Scientist: The target is a nucleoplasmin-like domain-containing protein from Entamoeba, and the site consists mostly of beta strands, with some loop residues. Its sequence is: MTAIQMYNKVIPCGNSVEFKDIEDGVSLFIKNIALFPTKEGDGYAQLYIYENEQKIMLYRLDEQTIPNQVCTMTLIEKGKSKELFIEGKGQVQLTGYLV

The starting binder is an antibody Fv: VH: QVQLVQSGAEVKKPGASVKVSCKGSGYTFTGYTIHWVRQAPGQRLEWIGEIDANAGIIMYNQKFKGRVTLTVDISASTAYMELSSLRSEDTAVYYCAREDYDESSGSRRYVWGQGTLVTVSS VL: DVVMTQSPLSLPVTPGEPASISCRSSQSVQDSNGNNNLNWYLQKPGQSPQLLIYGASKRASGVPDRFSGSGSGTDFTLKISRVEAEDVGVYYCMQTLDVPLTFGQGTKVEIK

How should I read the variants?

Colleague: Every structure and every change in binding here is a prediction, with no measurement behind it. H: and L: mark the binder's heavy and light chains, unprefixed residues are the target's, and numbering runs sequentially along each chain. Each variant is built on and compared with the current lead, initially the starting design.

Scientist: Tighter or looser binding after H:I58L, in CDR-H2?

Colleague: Looser, by prediction, so isoleucine stays. H:I58 makes a backbone hydrogen bond with E18 and rests against E18 and K20. Leucine has no reliable modelled position, but moving the branch away from the backbone may suit this strand-like pairing less well.

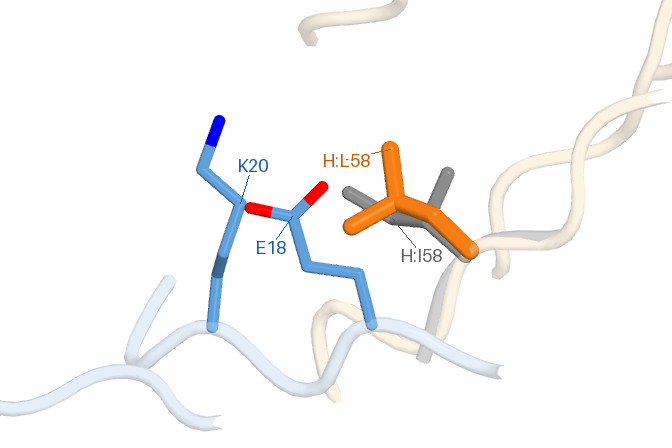
H:I58L beside E18 and K20, with the old side chain gray, the new one orange and target residues blue. Dashes in these pictures mark polar contacts in a single prediction; only those that persist from model to model count as bonds in the text.

Scientist: Does the H:I58T variant hold on to the target more tightly?

Colleague: Seemingly not; its predicted grip loosens greatly, and it is dropped. Its placement is uncertain. Threonine keeps isoleucine's beta branch but is smaller and polar, which suggests that lying against E18 and K20 takes nonpolar bulk as well as shape.

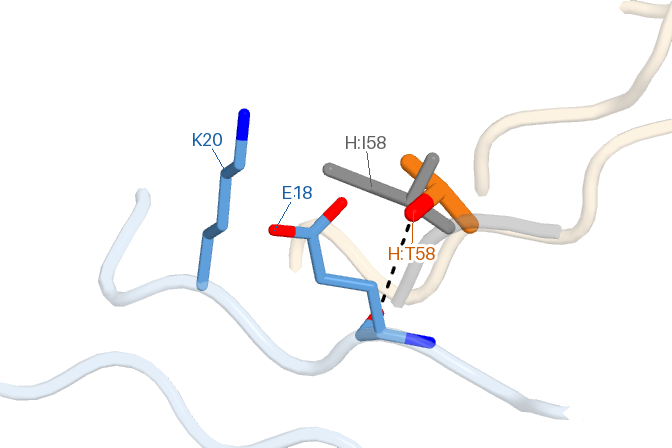
H:I58T with target residues E18 and K20.

Scientist: True or false: compared with the current lead, H:N54F in CDR-H2 changes binding very little.

Colleague: True, as modelled. Asparagine's hydrogen bond to Q5 gives way to a ring touching V26 and L98. The hydrophobic gain may simply offset the polar loss, and the lead is unchanged.

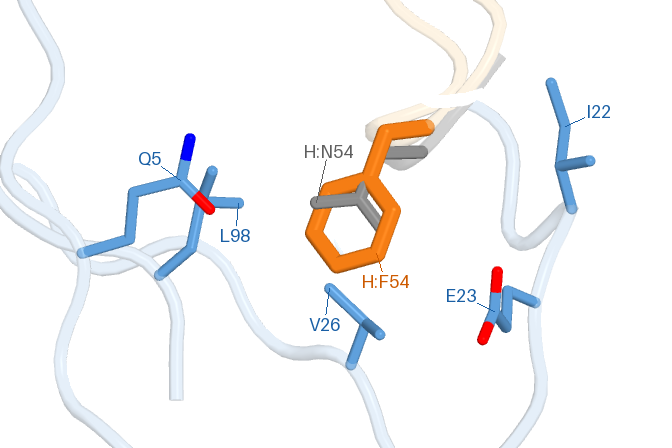
H:N54F among Q5, I22, V26 and L98.

Scientist: Categorise H:G56V with H:I57V, both in CDR-H2: affinity-enhancing, affinity-reducing or affinity-neutral.

Colleague: Strongly affinity-reducing in the prediction, so neither is kept. In the lead, H:G56 bonds backbone to backbone with K20, and H:I57 lies against Y7 and F19. The new contacts are unclear. Valine could restrict the backbone at H:56 or underfill the aromatic patch at H:57; the pair cannot separate these effects.

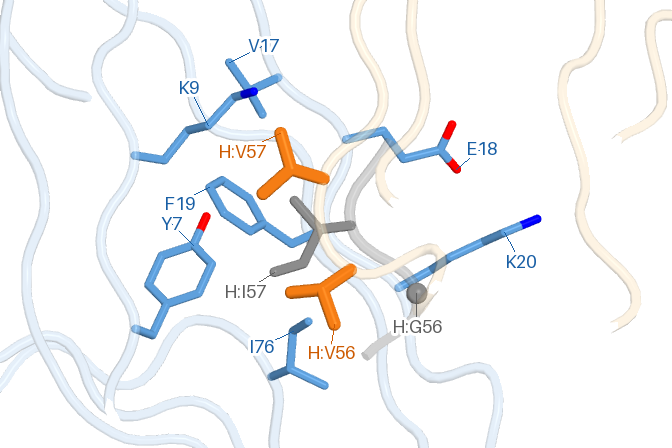
H:G56V and H:I57V with Y7, E18, F19 and K20.

Scientist: If the binder carried H:M59Y in CDR-H2, would its binding get stronger?

Colleague: No, it is expected to weaken sharply, so methionine stays. That flexible side chain fits against N15 and V17. Tyrosine cannot be placed with confidence, and its rigid ring may be too bulky there.

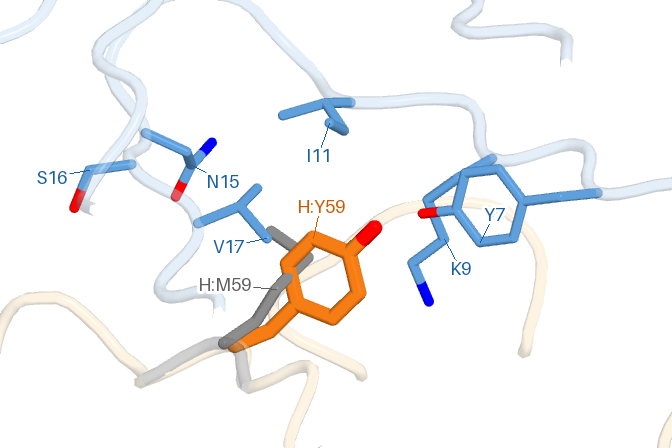
H:M59Y laid onto the earlier design's pose, near K9, I11, N15 and V17.

Scientist: Summarise the binding consequence of H:A55I, in the same loop.

Colleague: Essentially unaltered predicted binding, and the lead stands. Alanine touches L98, while isoleucine reaches both L98 and Y7. There seems to be room for a larger nonpolar group, but little reward.

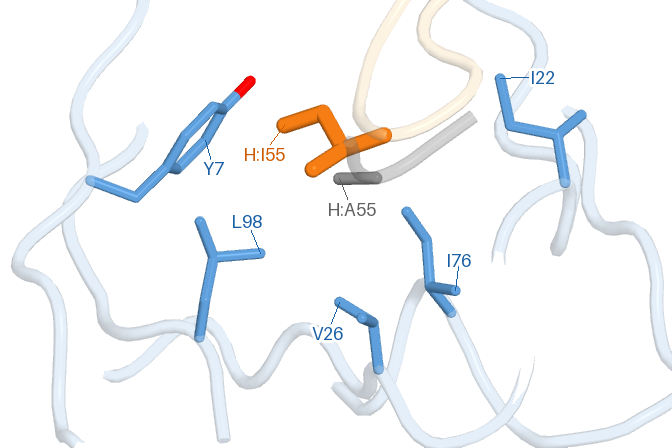
H:A55I with Y7, V26 and L98.

Scientist: Tighter or looser after H:G56A with H:I57V?

Colleague: Much looser, as computed, and both are discarded. No dependable structure shows what becomes of the K20 bond or the Y7 and F19 packing. Even a methyl may be unwelcome at H:56, but H:I57V appears in both pairs and could account for both losses.

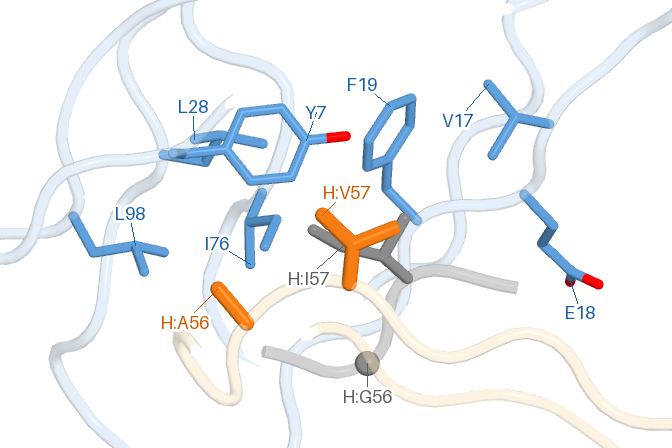
H:G56A and H:I57V with Y7, F19 and L28.

Scientist: Does the variant with H:G56E and H:I58L hold on more tightly?

Colleague: Seemingly not; its modelled grip is far looser, so the lead remains. Both original residues pair with the target's backbone, at K20 and E18, and their replacements have no trustworthy position. Leucine alone is less damaging, which suggests that glutamate adds its own cost.

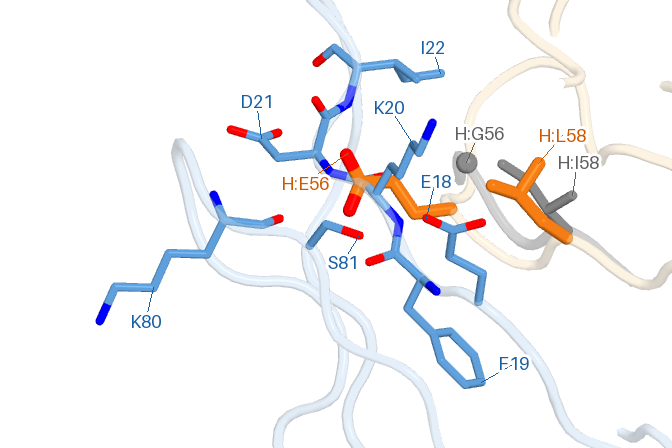
H:G56E and H:I58L laid onto the earlier design's pose, beside E18, K20, D21 and I22.

Scientist: True or false: H:N54D together with L:D98A, in CDR-L3, changes binding very little.

Colleague: False; predicted binding deteriorates badly, and neither carries forward. In the lead, H:N54 hydrogen-bonds to Q5 and L:D98 to Q91. The variant's arrangement is unresolved. Alanine cannot make a side-chain hydrogen bond, and the new aspartate may sit poorly near hydrophobic V26 and L98, so either could contribute.

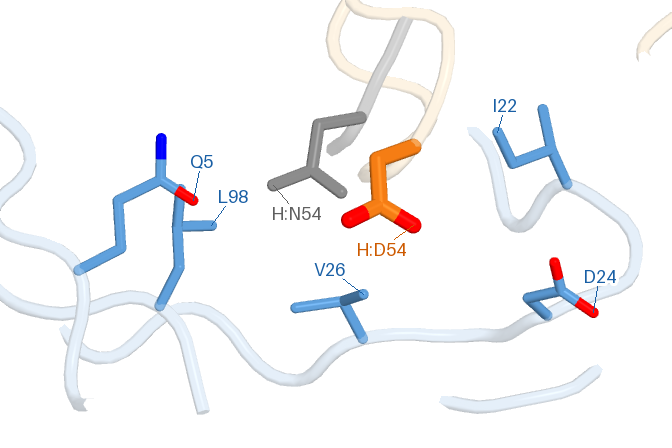
H:N54D with Q5, D24, V26 and L98.

Scientist: Does H:D52H, in CDR-H2, count as affinity-enhancing, affinity-reducing or affinity-neutral?

Colleague: Affinity-enhancing, by prediction, and it becomes the current lead. Aspartate has no steady target contact, and histidine only grazes Q5, I22 and L98. Elsewhere, the H:G31 backbone gains a hydrogen bond to Q5, H:N54 meets V26, and H:M59 meets I11. Removing a negative charge beside a largely nonpolar patch may let the loops settle closer.

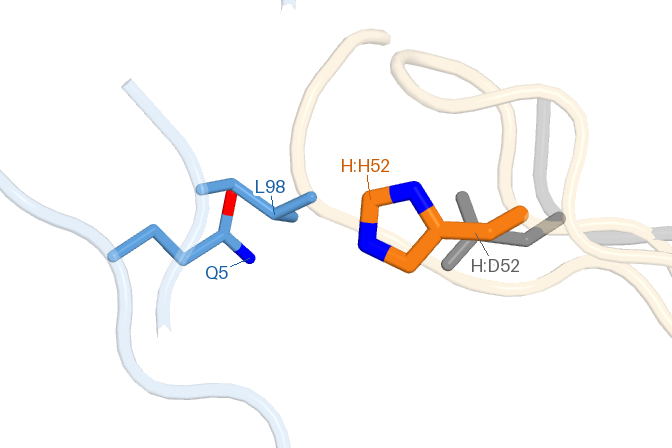
H:D52H with Q5 and L98.

Scientist: If the binder carried H:G31Y in CDR-H1 plus H:A55N, would binding get stronger?

Colleague: No, it is predicted to weaken greatly, and both are left out. The lead uses H:G31 to bond with Q5 and H:A55 to touch L98; the replacements cannot be located reliably. Tyrosine might crowd the first contact, or polar asparagine might mismatch a spot that accepts alanine and isoleucine.

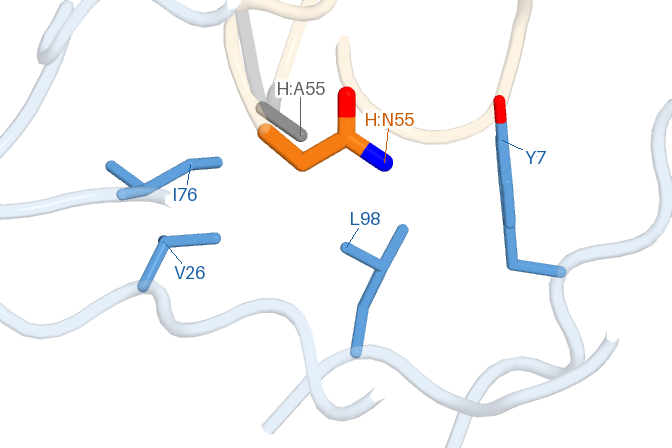
H:A55N laid onto the earlier design's pose, near Y7, V26 and L98.

Scientist: Summarise the binding consequence of L:D98I with L:V99G, both in CDR-L3.

Colleague: Enhanced binding, as modelled, and both join the lead. Aspartate touches P12 and hydrogen-bonds to Q91, whereas isoleucine lies against V10, P12 and Q91. Glycine gives up valine's P12 contact but bonds backbone to backbone with V10, perhaps because it can approach more closely. Meanwhile H:H52 gains a hydrogen bond to Q5, H:E99 forms a salt bridge with K9, and H:Y60 takes over packing against E18 from H:I58. Neither mutation can be credited alone.

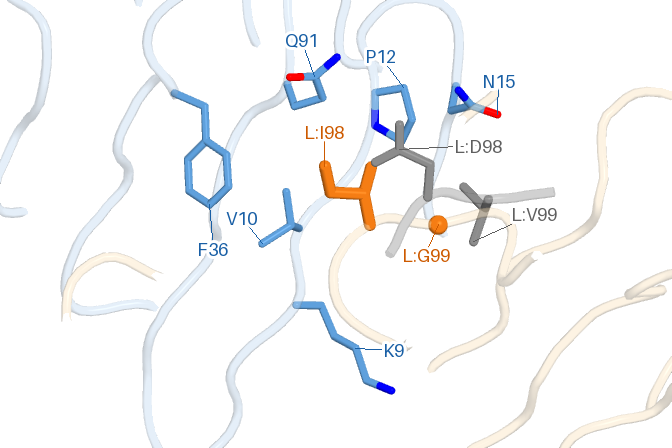
L:D98I and L:V99G with V10, P12, F36 and Q91.

Scientist: Tighter or looser after H:A53P, in CDR-H2?

Colleague: Tighter, in the prediction, so proline is carried forward. Both residues merely brush I22, and L:I98 loses its P12 contact, so the contacts do not explain the gain. Proline may steady the loop in a suitable shape.

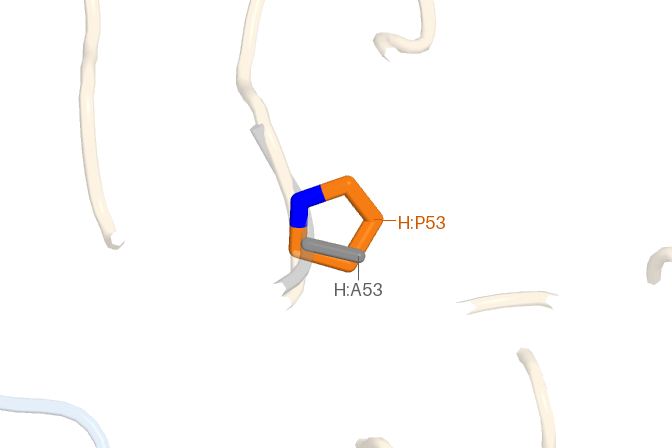
H:A53P, with no target residue close enough to be drawn.

Scientist: Does the variant with H:E50Y in CDR-H2 and L:Q27S in CDR-L1 grip more tightly?

Colleague: Seemingly not; its computed hold is far weaker, and the lead stays. H:E50 forms a salt bridge with K9, and L:Q27 hydrogen-bonds to Q91. The new geometry is uncertain, but tyrosine lacks the charge and serine may lack the reach. Either could matter.

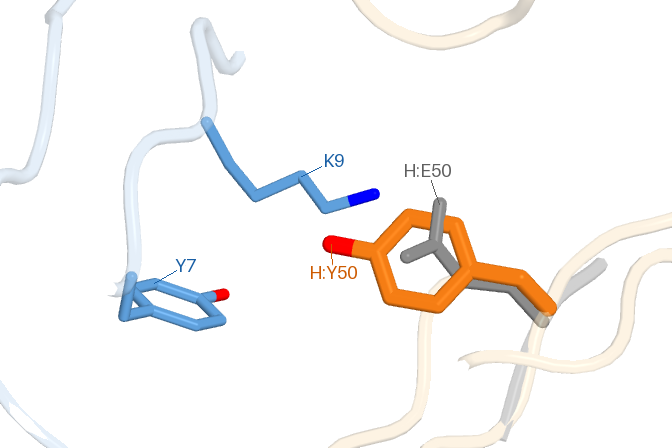
H:E50Y laid onto the earlier design's pose, beside Y7 and K9.

Scientist: True or false: H:G56E on its own changes binding very little.

Colleague: False; predicted binding deteriorates steeply, so glycine stays. Glutamate keeps the backbone bond with K20 and adds packing against K20 and I22, while H:A55 loses L98. Those contacts hardly explain so large a drop. The loop may need a backbone shape that glycine adopts most easily, which would also fit the valine and alanine variants.

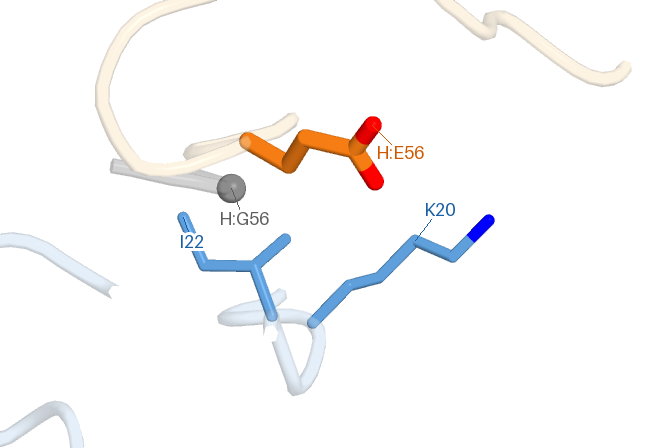
H:G56E with K20 and I22.

Scientist: Which design ranks best overall?

Colleague: The one carrying H:D52H, H:A53P, L:D98I and L:V99G, which is predicted to bind far better than the start: VH: QVQLVQSGAEVKKPGASVKVSCKGSGYTFTGYTIHWVRQAPGQRLEWIGEIHPNAGIIMYNQKFKGRVTLTVDISASTAYMELSSLRSEDTAVYYCAREDYDESSGSRRYVWGQGTLVTVSS VL: DVVMTQSPLSLPVTPGEPASISCRSSQSVQDSNGNNNLNWYLQKPGQSPQLLIYGASKRASGVPDRFSGSGSGTDFTLKISRVEAEDVGVYYCMQTLIGPLTFGQGTKVEIK

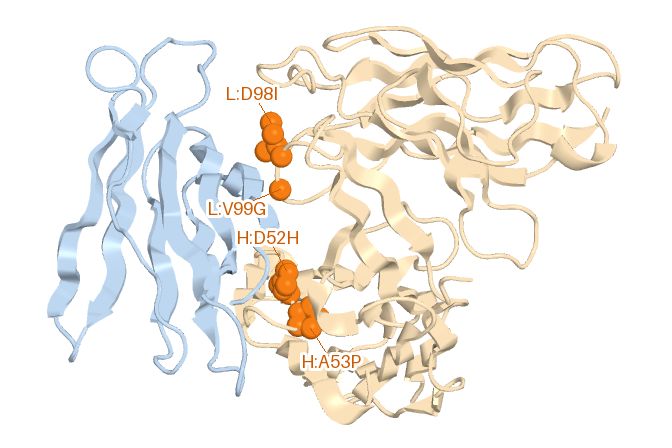
The whole final complex, with the target pale blue, the binder pale orange and side chains that differ from the start as orange spheres.

Scientist: What does this target want from a binder?

Colleague: The predictions favor backbone pairing supported by nonpolar packing. H:N54, H:G56 and H:I58 pair with V26, K20 and E18, and L:G99 pairs with V10. Alongside them, H:I57 covers Y7, F19 and L28, flexible H:M59 lies against K9, I11 and V17, and L:I98 meets V10, F36 and Q91. The acidic H:E50 and H:E99 engage K9, while H:Y101 and H:E103 in CDR-H3 contact M6, though no variant tests that loop.

They also favor histidine over aspartate at H:52, proline at H:53, and isoleucine and glycine together at L:98 and L:99. Larger hydrophobic residues at H:54 and H:55 are tolerated without clear benefit. They argue against replacing glycine at H:56, putting leucine or threonine at H:58, or putting tyrosine at H:59. Shortening H:I57, enlarging H:G31, making H:54 acidic or H:55 polar, and removing the H:E50 charge also look risky, although each appears only alongside another mutation.